Engineer: The starting design is an 85-residue helical minibinder against a HicA family addiction module toxin from Chloroflexota. How does it sit?

Target sequence: MTISGRELMKLLEADGWTREGRWTHGVFYHKHFPGERRPRSTVVPDKSSALPRSTLGAILSAKQTGLGSKWLRDLMNS

Starting design: DKEREENEIRFHMLVADVVNMASSEAKFSEEFIDALKEIESLAKRKVVSKENVENAIELFEKRGVAVDEESRKIVESIKEAAKKL

A model of the two together, with the target as the first chain:
């Protein structure tokens, strides 16, 4: 399963993530989750080429978005 | 080039990790300090842009990344590195 940074950016924005400034080579996103004092954050490389597997994993991990690979898989299969 | 782009992506991932850890119990972890040290290293090696380092500093201040003396010292070192970029 592969996805570009630009494609992932569209999915995150559709899921309610908002940009927090414009950075060189990437876009910083945040989203408040119910019951959490501070927003979760991630950075997505602003590229049309496929994201490296390790980068995609970091973005989806509990350490950043917490969305997980199942979330992405469900969206891409729908 | 590809090496510069890879360093910028690594920098972005580290900044995101640090900001997220600062809002949780992970802010007292060795992983948190190690991430800050790697950010410092990237800035001192001049392999990431001044703009991105300055953006990270602003975000660190907004999100309260300097939670103790050790993290504060590293953040100050990153600020000093930004001045030389």
């Amino acid at each position: 399963m592969t996805i570009s940074g630009r494609e992932l950016m569209k999915l995150l924005e559709a899921d309610g993530w908002t940009r927090e400034g414009r950075w060189t080579h990437g876009v910083f996103y945040h989203k408040h989750f119910p019951g959490e004092r501070r927003p979760r954050s991630t950075v997505v490389p602003d590229k049309s080429s496929a994201l490296p597997r390790s980068t995609l994993g970091a973005i989806l991990s509990a350490k950043q978005t917490g969305l997980g690979s199942k979330w992405l898989r469900d969206l891409m299969n729908s | 080039d590809k090496e510069r782009e890879e360093n910028e992506i690594r920098f972005h991932m580290l900044v995101a990790d640090v900001v997220n850890m600062a809002s949780s119990e992970a802010k007292f972890s060795e992983e948190f300090i190690d991430a800050l040290k790697e950010i410092e290293s990237l800035a001192k090696r001049k392999v990431v842009s001044k703009e991105n380092v300055e953006n990270a500093i602003e975000l660190f201040e907004k999100r309260g990344v300097a939670v103790d003396e050790e993290s504060r010292k590293i953040v100050e070192s990153i600020k000093e590195a930004a001045k030389k970029l």

Analyst: All structures and binding effects here are computed predictions, not laboratory measurements. The binder's first helix lies across the target's strands around Phe28 and Val43. Its third helix covers the target's Trp23 and reaches Glu20, while its second makes a salt bridge to Lys63.

Engineer: The first round takes binder Asn20 to Asp. The asparagine hydrogen-bonds to the target backbone at Ser41 and Lys63.

Analyst: It comes out far behind in the prediction, with no reliable pose. Aspartate cannot donate hydrogen bonds as the amide does, and its charge probably sits badly near backbone carbonyls.

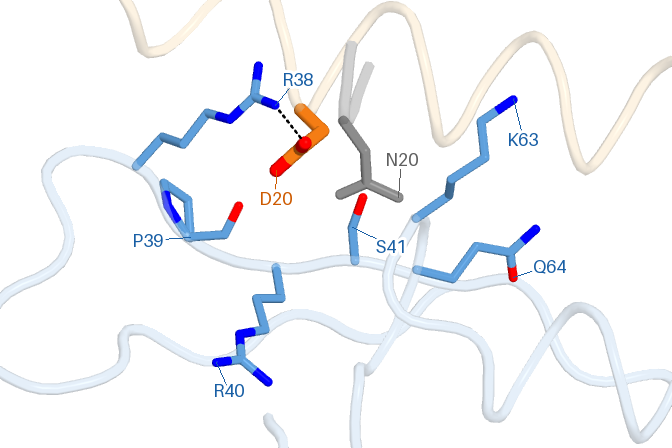
Binder Asn20 to Asp near target Ser41 and Lys63, with the old side chain gray, the new one orange and target residues blue. In every panel, a dashed line is a polar contact in that particular model; the text follows the consensus of the predictions, so the two can differ.

Engineer: What about Glu51 to Trp with Ala56 to Glu? Glu51 hydrogen-bonds to target Thr24, and Ala56 rests on Trp23.

Analyst: The pair is predicted to impair binding. Trp51 finds no stable contact, Glu56 still touches Trp23, and binder His12 loses its backbone bond to Thr24. Crowding the target's tryptophan with a charge may be costly, but either mutation could be responsible.

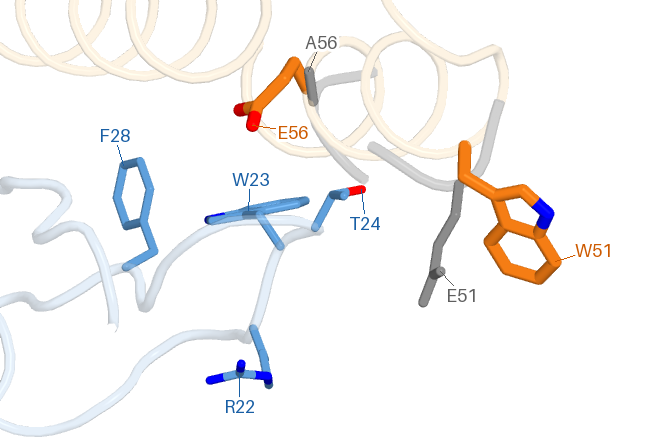
Glu51 to Trp and Ala56 to Glu, with target Trp23 and Thr24.

Engineer: Next is Glu8 to Asp, where the glutamate lies against target His25.

Analyst: That comes out far ahead in the prediction and becomes the incumbent. Asp8 adds a hydrogen bond to His25, and binder Glu5 and His12 now pack on that ring too. The shorter side chain seems to hold its carboxylate at a better distance.

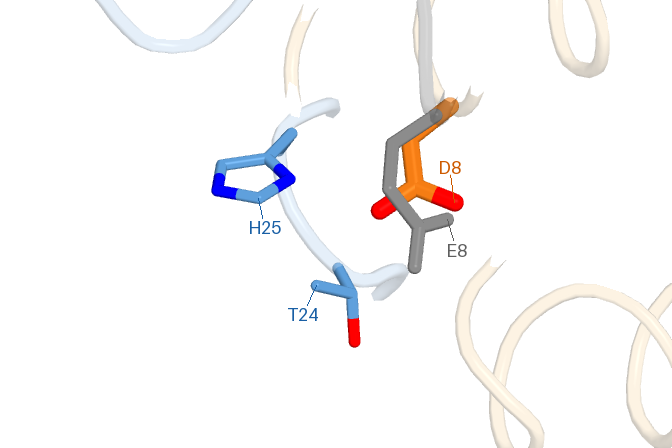
Glu8 to Asp beside target Thr24 and His25.

Engineer: Now Ala16 to Val and Ser23 to Gly. The alanine touches target Thr42 and Gln64, and the serine touches Arg38.

Analyst: Together they are predicted to improve binding, and both are kept. Val16 extends its packing to target Phe28 and Val43, while Gly23 only grazes Arg38 and binder Asp17 loses its bond to Gln64. Fuller hydrophobic packing is a plausible cause, though neither mutation appears alone.

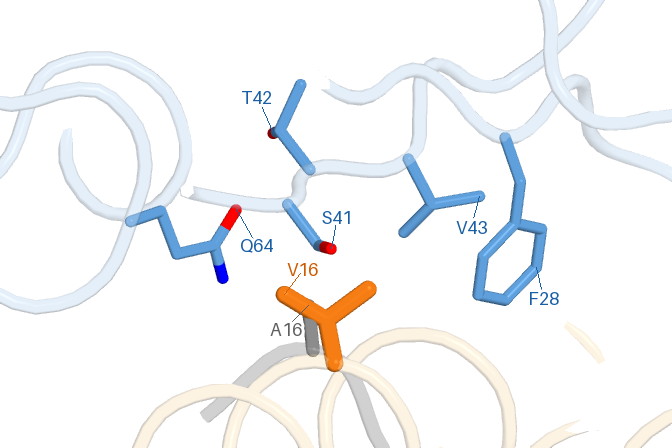
Ala16 to Val among target Phe28, Thr42, Val43 and Gln64.

Engineer: And Asp8 to Gly with Ala22 to Leu? Asp8 bonds to target His25, while Ala22 hardly reaches Arg38.

Analyst: The prediction puts this far behind, without a dependable pose. Glycine removes the bonding group and may loosen the helix, but the leucine could share the blame.

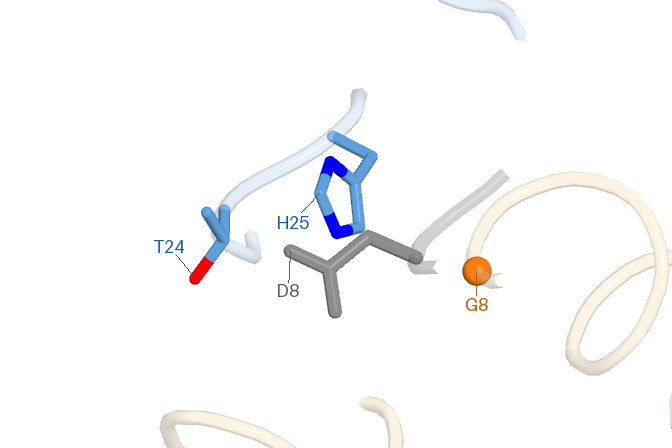
Asp8 to Gly near target Thr24 and His25.

Engineer: Take Asn52 to Gln. The asparagine packs against target Trp23 and Thr24 and bonds to the Thr24 backbone.

Analyst: This is predicted to impair binding severely. Gln52 still touches Thr24 but loses the hydrogen bond and the Trp23 contact. An extra methylene probably carries the amide past its partner.

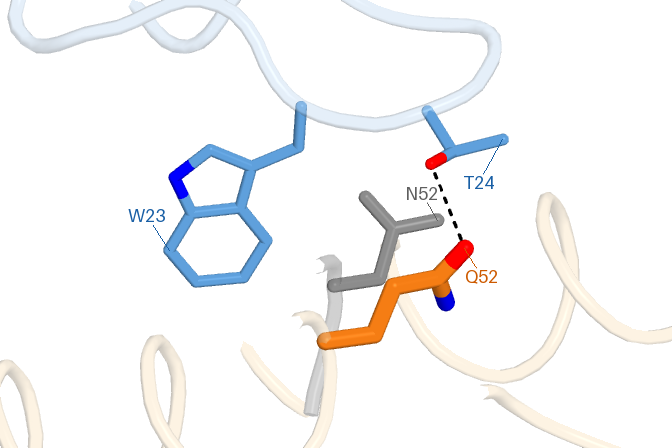
Asn52 to Gln beside target Trp23 and Thr24.

Engineer: How does Arg63 to Gln fare? The arginine makes a salt bridge with target Glu20, bonds to Ser41, and reaches Arg38 through a backbone hydrogen bond.

Analyst: It comes out behind in the prediction. Of those links, only the one to Arg38 survives. Glutamine apparently lacks the length and positive charge to serve both Glu20 and Ser41.

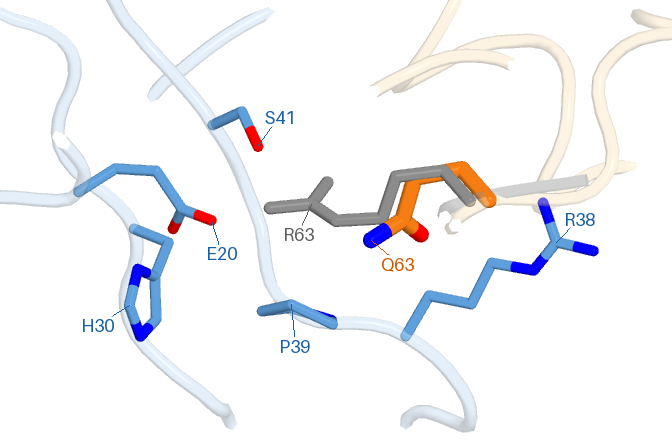
Arg63 to Gln with target Glu20, Arg38 and Ser41.

Engineer: Then His12 to Met. The histidine sits among target Trp23, His25, Phe28 and Val43, bonding to the Thr24 backbone.

Analyst: Predicted binding improves, and Met12 joins the incumbent. It gives up that bond and Phe28 but reaches Gly26, keeping the other contacts. Binder Glu51 now packs on target Arg22 and Trp23, and Asn55 bonds to the Arg22 backbone. A flexible, nonpolar chain may fit here better than a ring, letting the third helix settle.

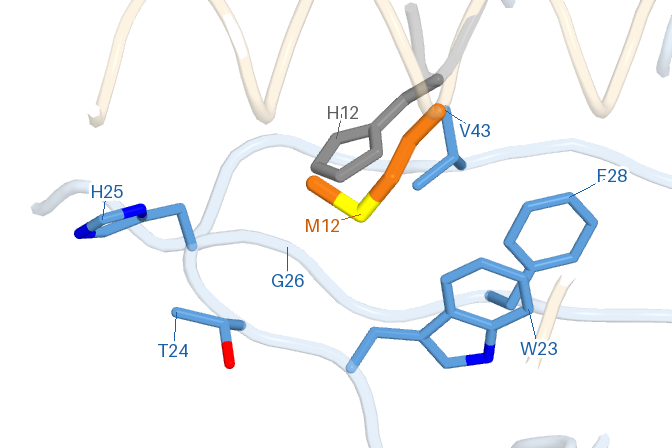
His12 to Met among target Trp23, His25, Gly26 and Val43.

Engineer: What of Asp1 to Ser? That terminal residue has no lasting contact with the target.

Analyst: The prediction is about level, so the incumbent stays. Serine makes no steady contact either, as expected away from the interface.

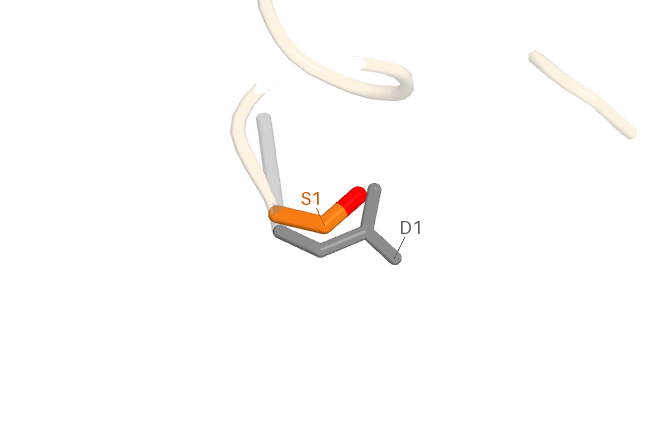
Asp1 to Ser, with no target residue close enough to draw.

Engineer: This round takes Gly23 to Asp, where the glycine just brushes target Arg38.

Analyst: It is predicted to impair binding. Asp23 packs on Arg38 and forms a salt bridge, so the contacts don't explain the loss. Perhaps the pairing fails to repay the cost of shedding water.

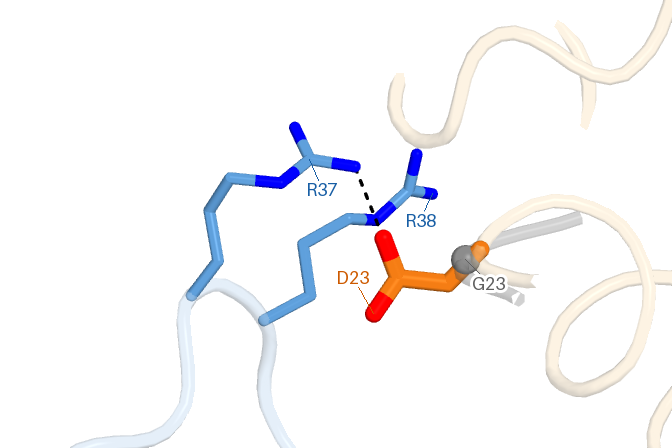
Gly23 to Asp near target Arg37 and Arg38.

Engineer: And Glu5 to Asp? The glutamate leans on target His25.

Analyst: The design comes out behind in the prediction, although Asp5 keeps that contact and adds a hydrogen bond to His25. Aspartate's weaker preference for helices might outweigh the bond, which may add little when Asp8 already supplies one.

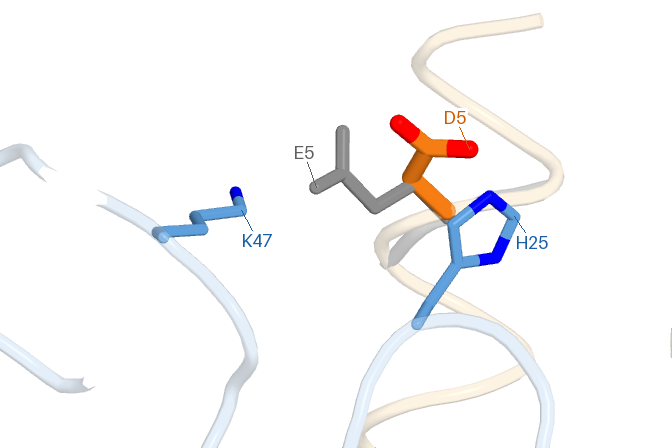
Glu5 to Asp near target His25 and Lys47.

Engineer: Consider Met12 to Tyr, replacing the side chain nestled against target Trp23, His25, Gly26 and Val43.

Analyst: Predicted binding is heavily impaired. Tyr12 keeps those neighbors, reaches Pro45 and bonds to the His25 backbone, but binder Glu51 loses its packing on Arg22 and Trp23. The bulky ring may shift how the helices seat.

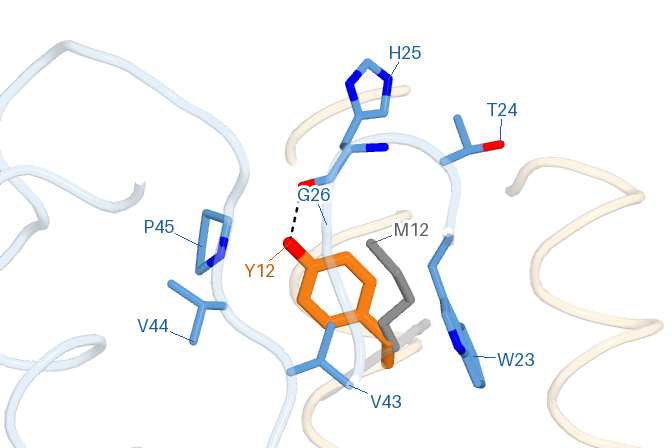
Met12 to Tyr with target Trp23, His25, Val43 and Pro45.

Engineer: What happens with Glu5 to Met, again at the contact with target His25?

Analyst: Predicted binding is essentially unchanged, and Glu5 stays. Methionine packs on His25 as well, suggesting that a long, helix-friendly side chain serves here with or without charge.

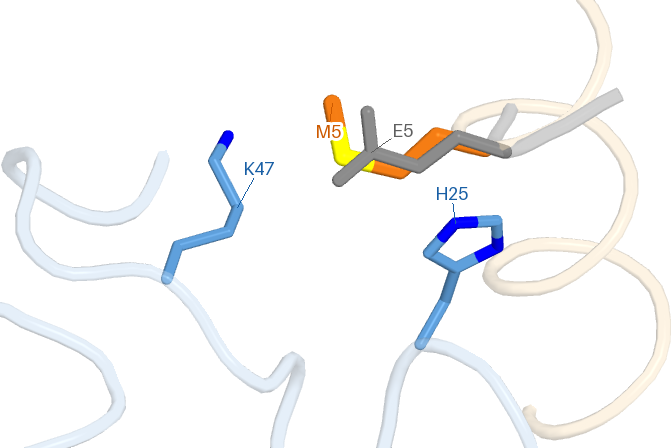
Glu5 to Met near target His25 and Lys47.

Engineer: Now Asp8 to Pro, replacing the residue that packs on and hydrogen-bonds to target His25.

Analyst: In the prediction it falls far behind. Pro8 touches His25 but cannot form that bond, and binder Glu5 loses its contact with the ring. Proline probably distorts the helix as well.

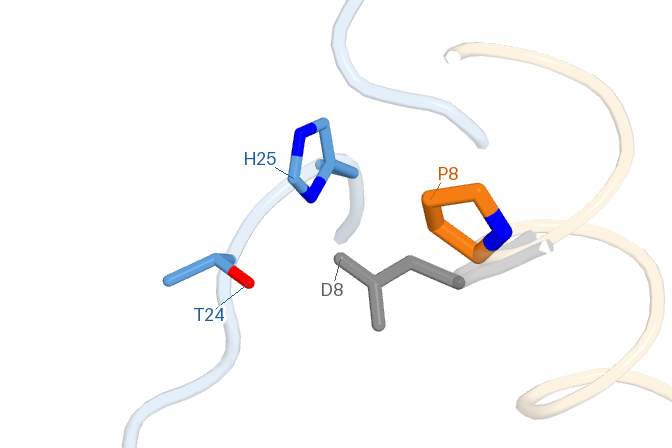
Asp8 to Pro beside target Thr24 and His25.

Engineer: Next, Glu51 to Ile. The glutamate lies along target Arg22 and Trp23 and bonds to Thr24.

Analyst: It comes out about even in the prediction and is not adopted. Ile51 packs on Arg22 and Thr24 without the hydrogen bond, so nonpolar contact seems an adequate substitute.

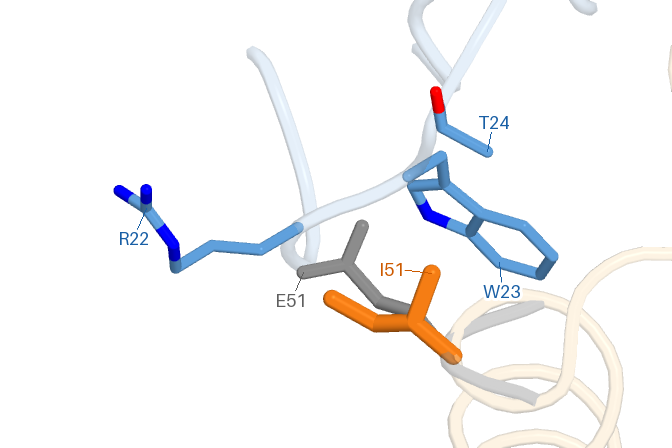
Glu51 to Ile with target Arg22, Trp23 and Thr24.

Engineer: How about Met12 to Phe, in the site lined by target Trp23, His25, Gly26 and Val43?

Analyst: That is predicted to impair binding. Phe12 adds Phe28 and Pro45 to those contacts, yet binder Glu51 again loses its packing on Arg22 and Trp23. Histidine, tyrosine and phenylalanine all trail methionine, which suggests that this site prefers flexibility to a rigid ring.

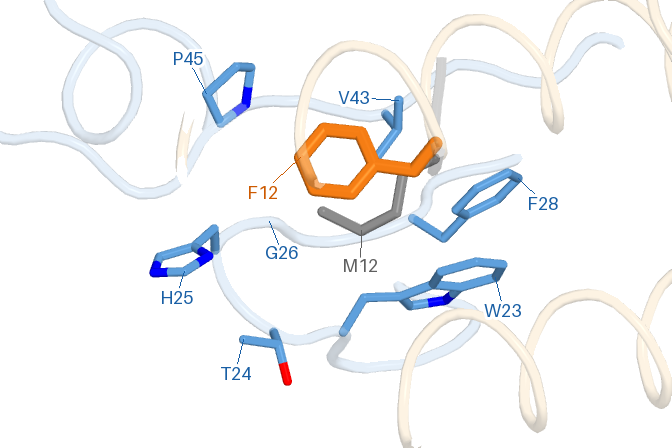
Met12 to Phe with target Trp23, Phe28, Val43 and Pro45.

Engineer: Then Ile9 to Glu with Met13 to Leu. They rest on target Pro45 and Val43, respectively.

Analyst: The pair comes out behind in the prediction. Glu9 trades Pro45 for a salt bridge with target Lys47, Leu13 stays on Val43, and binder Glu31 loses its bridge to Lys63. Lost nonpolar packing may matter, but the mutations' effects cannot be separated.

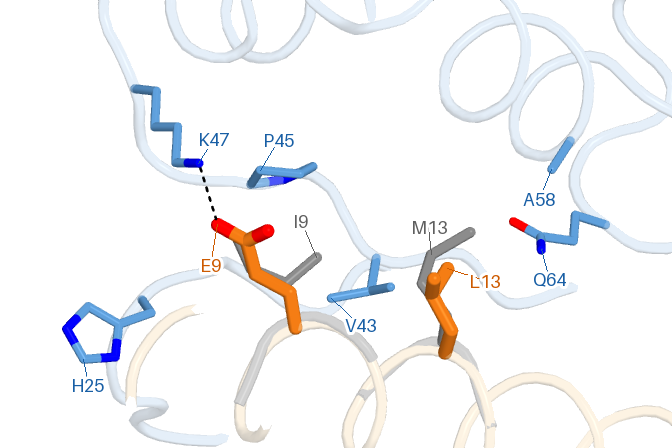
Ile9 to Glu and Met13 to Leu near target Val43, Pro45 and Lys47.

Engineer: Which design is best overall?

Analyst: The incumbent carrying Glu8 to Asp, His12 to Met, Ala16 to Val and Ser23 to Gly. It comes out far ahead of the start in the prediction, with a confidently modelled interface.

Final design: DKEREENDIRFMMLVVDVVNMAGSEAKFSEEFIDALKEIESLAKRKVVSKENVENAIELFEKRGVAVDEESRKIVESIKEAAKKL

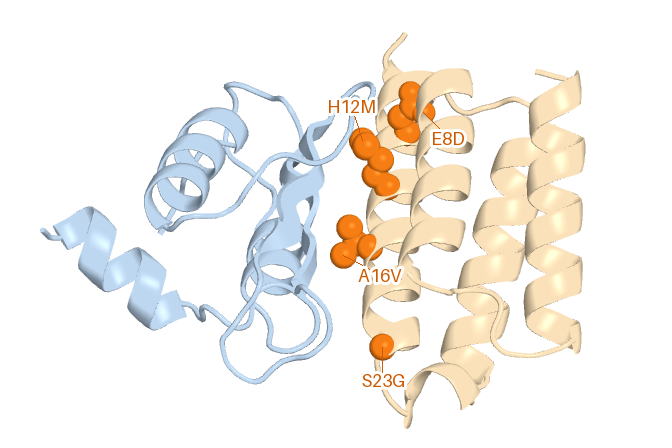
The whole final complex, with the target pale blue, the binder pale orange and side chains that differ from the start as orange spheres.

Engineer: So what does this target want from a binder?

Analyst: The predictions favor a closely fitted nonpolar center: flexible Met12 between target Trp23 and Val43, and probably Val16 against Phe28 and Val43. Binder Ile9 covers Pro45, while Ala56 and Leu59 cover Trp23.

Around that center, they favor polar groups of particular length and charge: Asp8 for target His25, Asn20 for the Ser41 and Lys63 backbone, Asn52 for the Thr24 backbone, and Arg63 for Glu20 and Ser41. Binder positions 1, 5 and 51 allow some variation.

They disfavor rings at binder position 12, proline at 8, aspartate at 5, 20 or 23, and glutamine at 52 or 63. An added hydrogen bond or salt bridge does not by itself promise better predicted binding.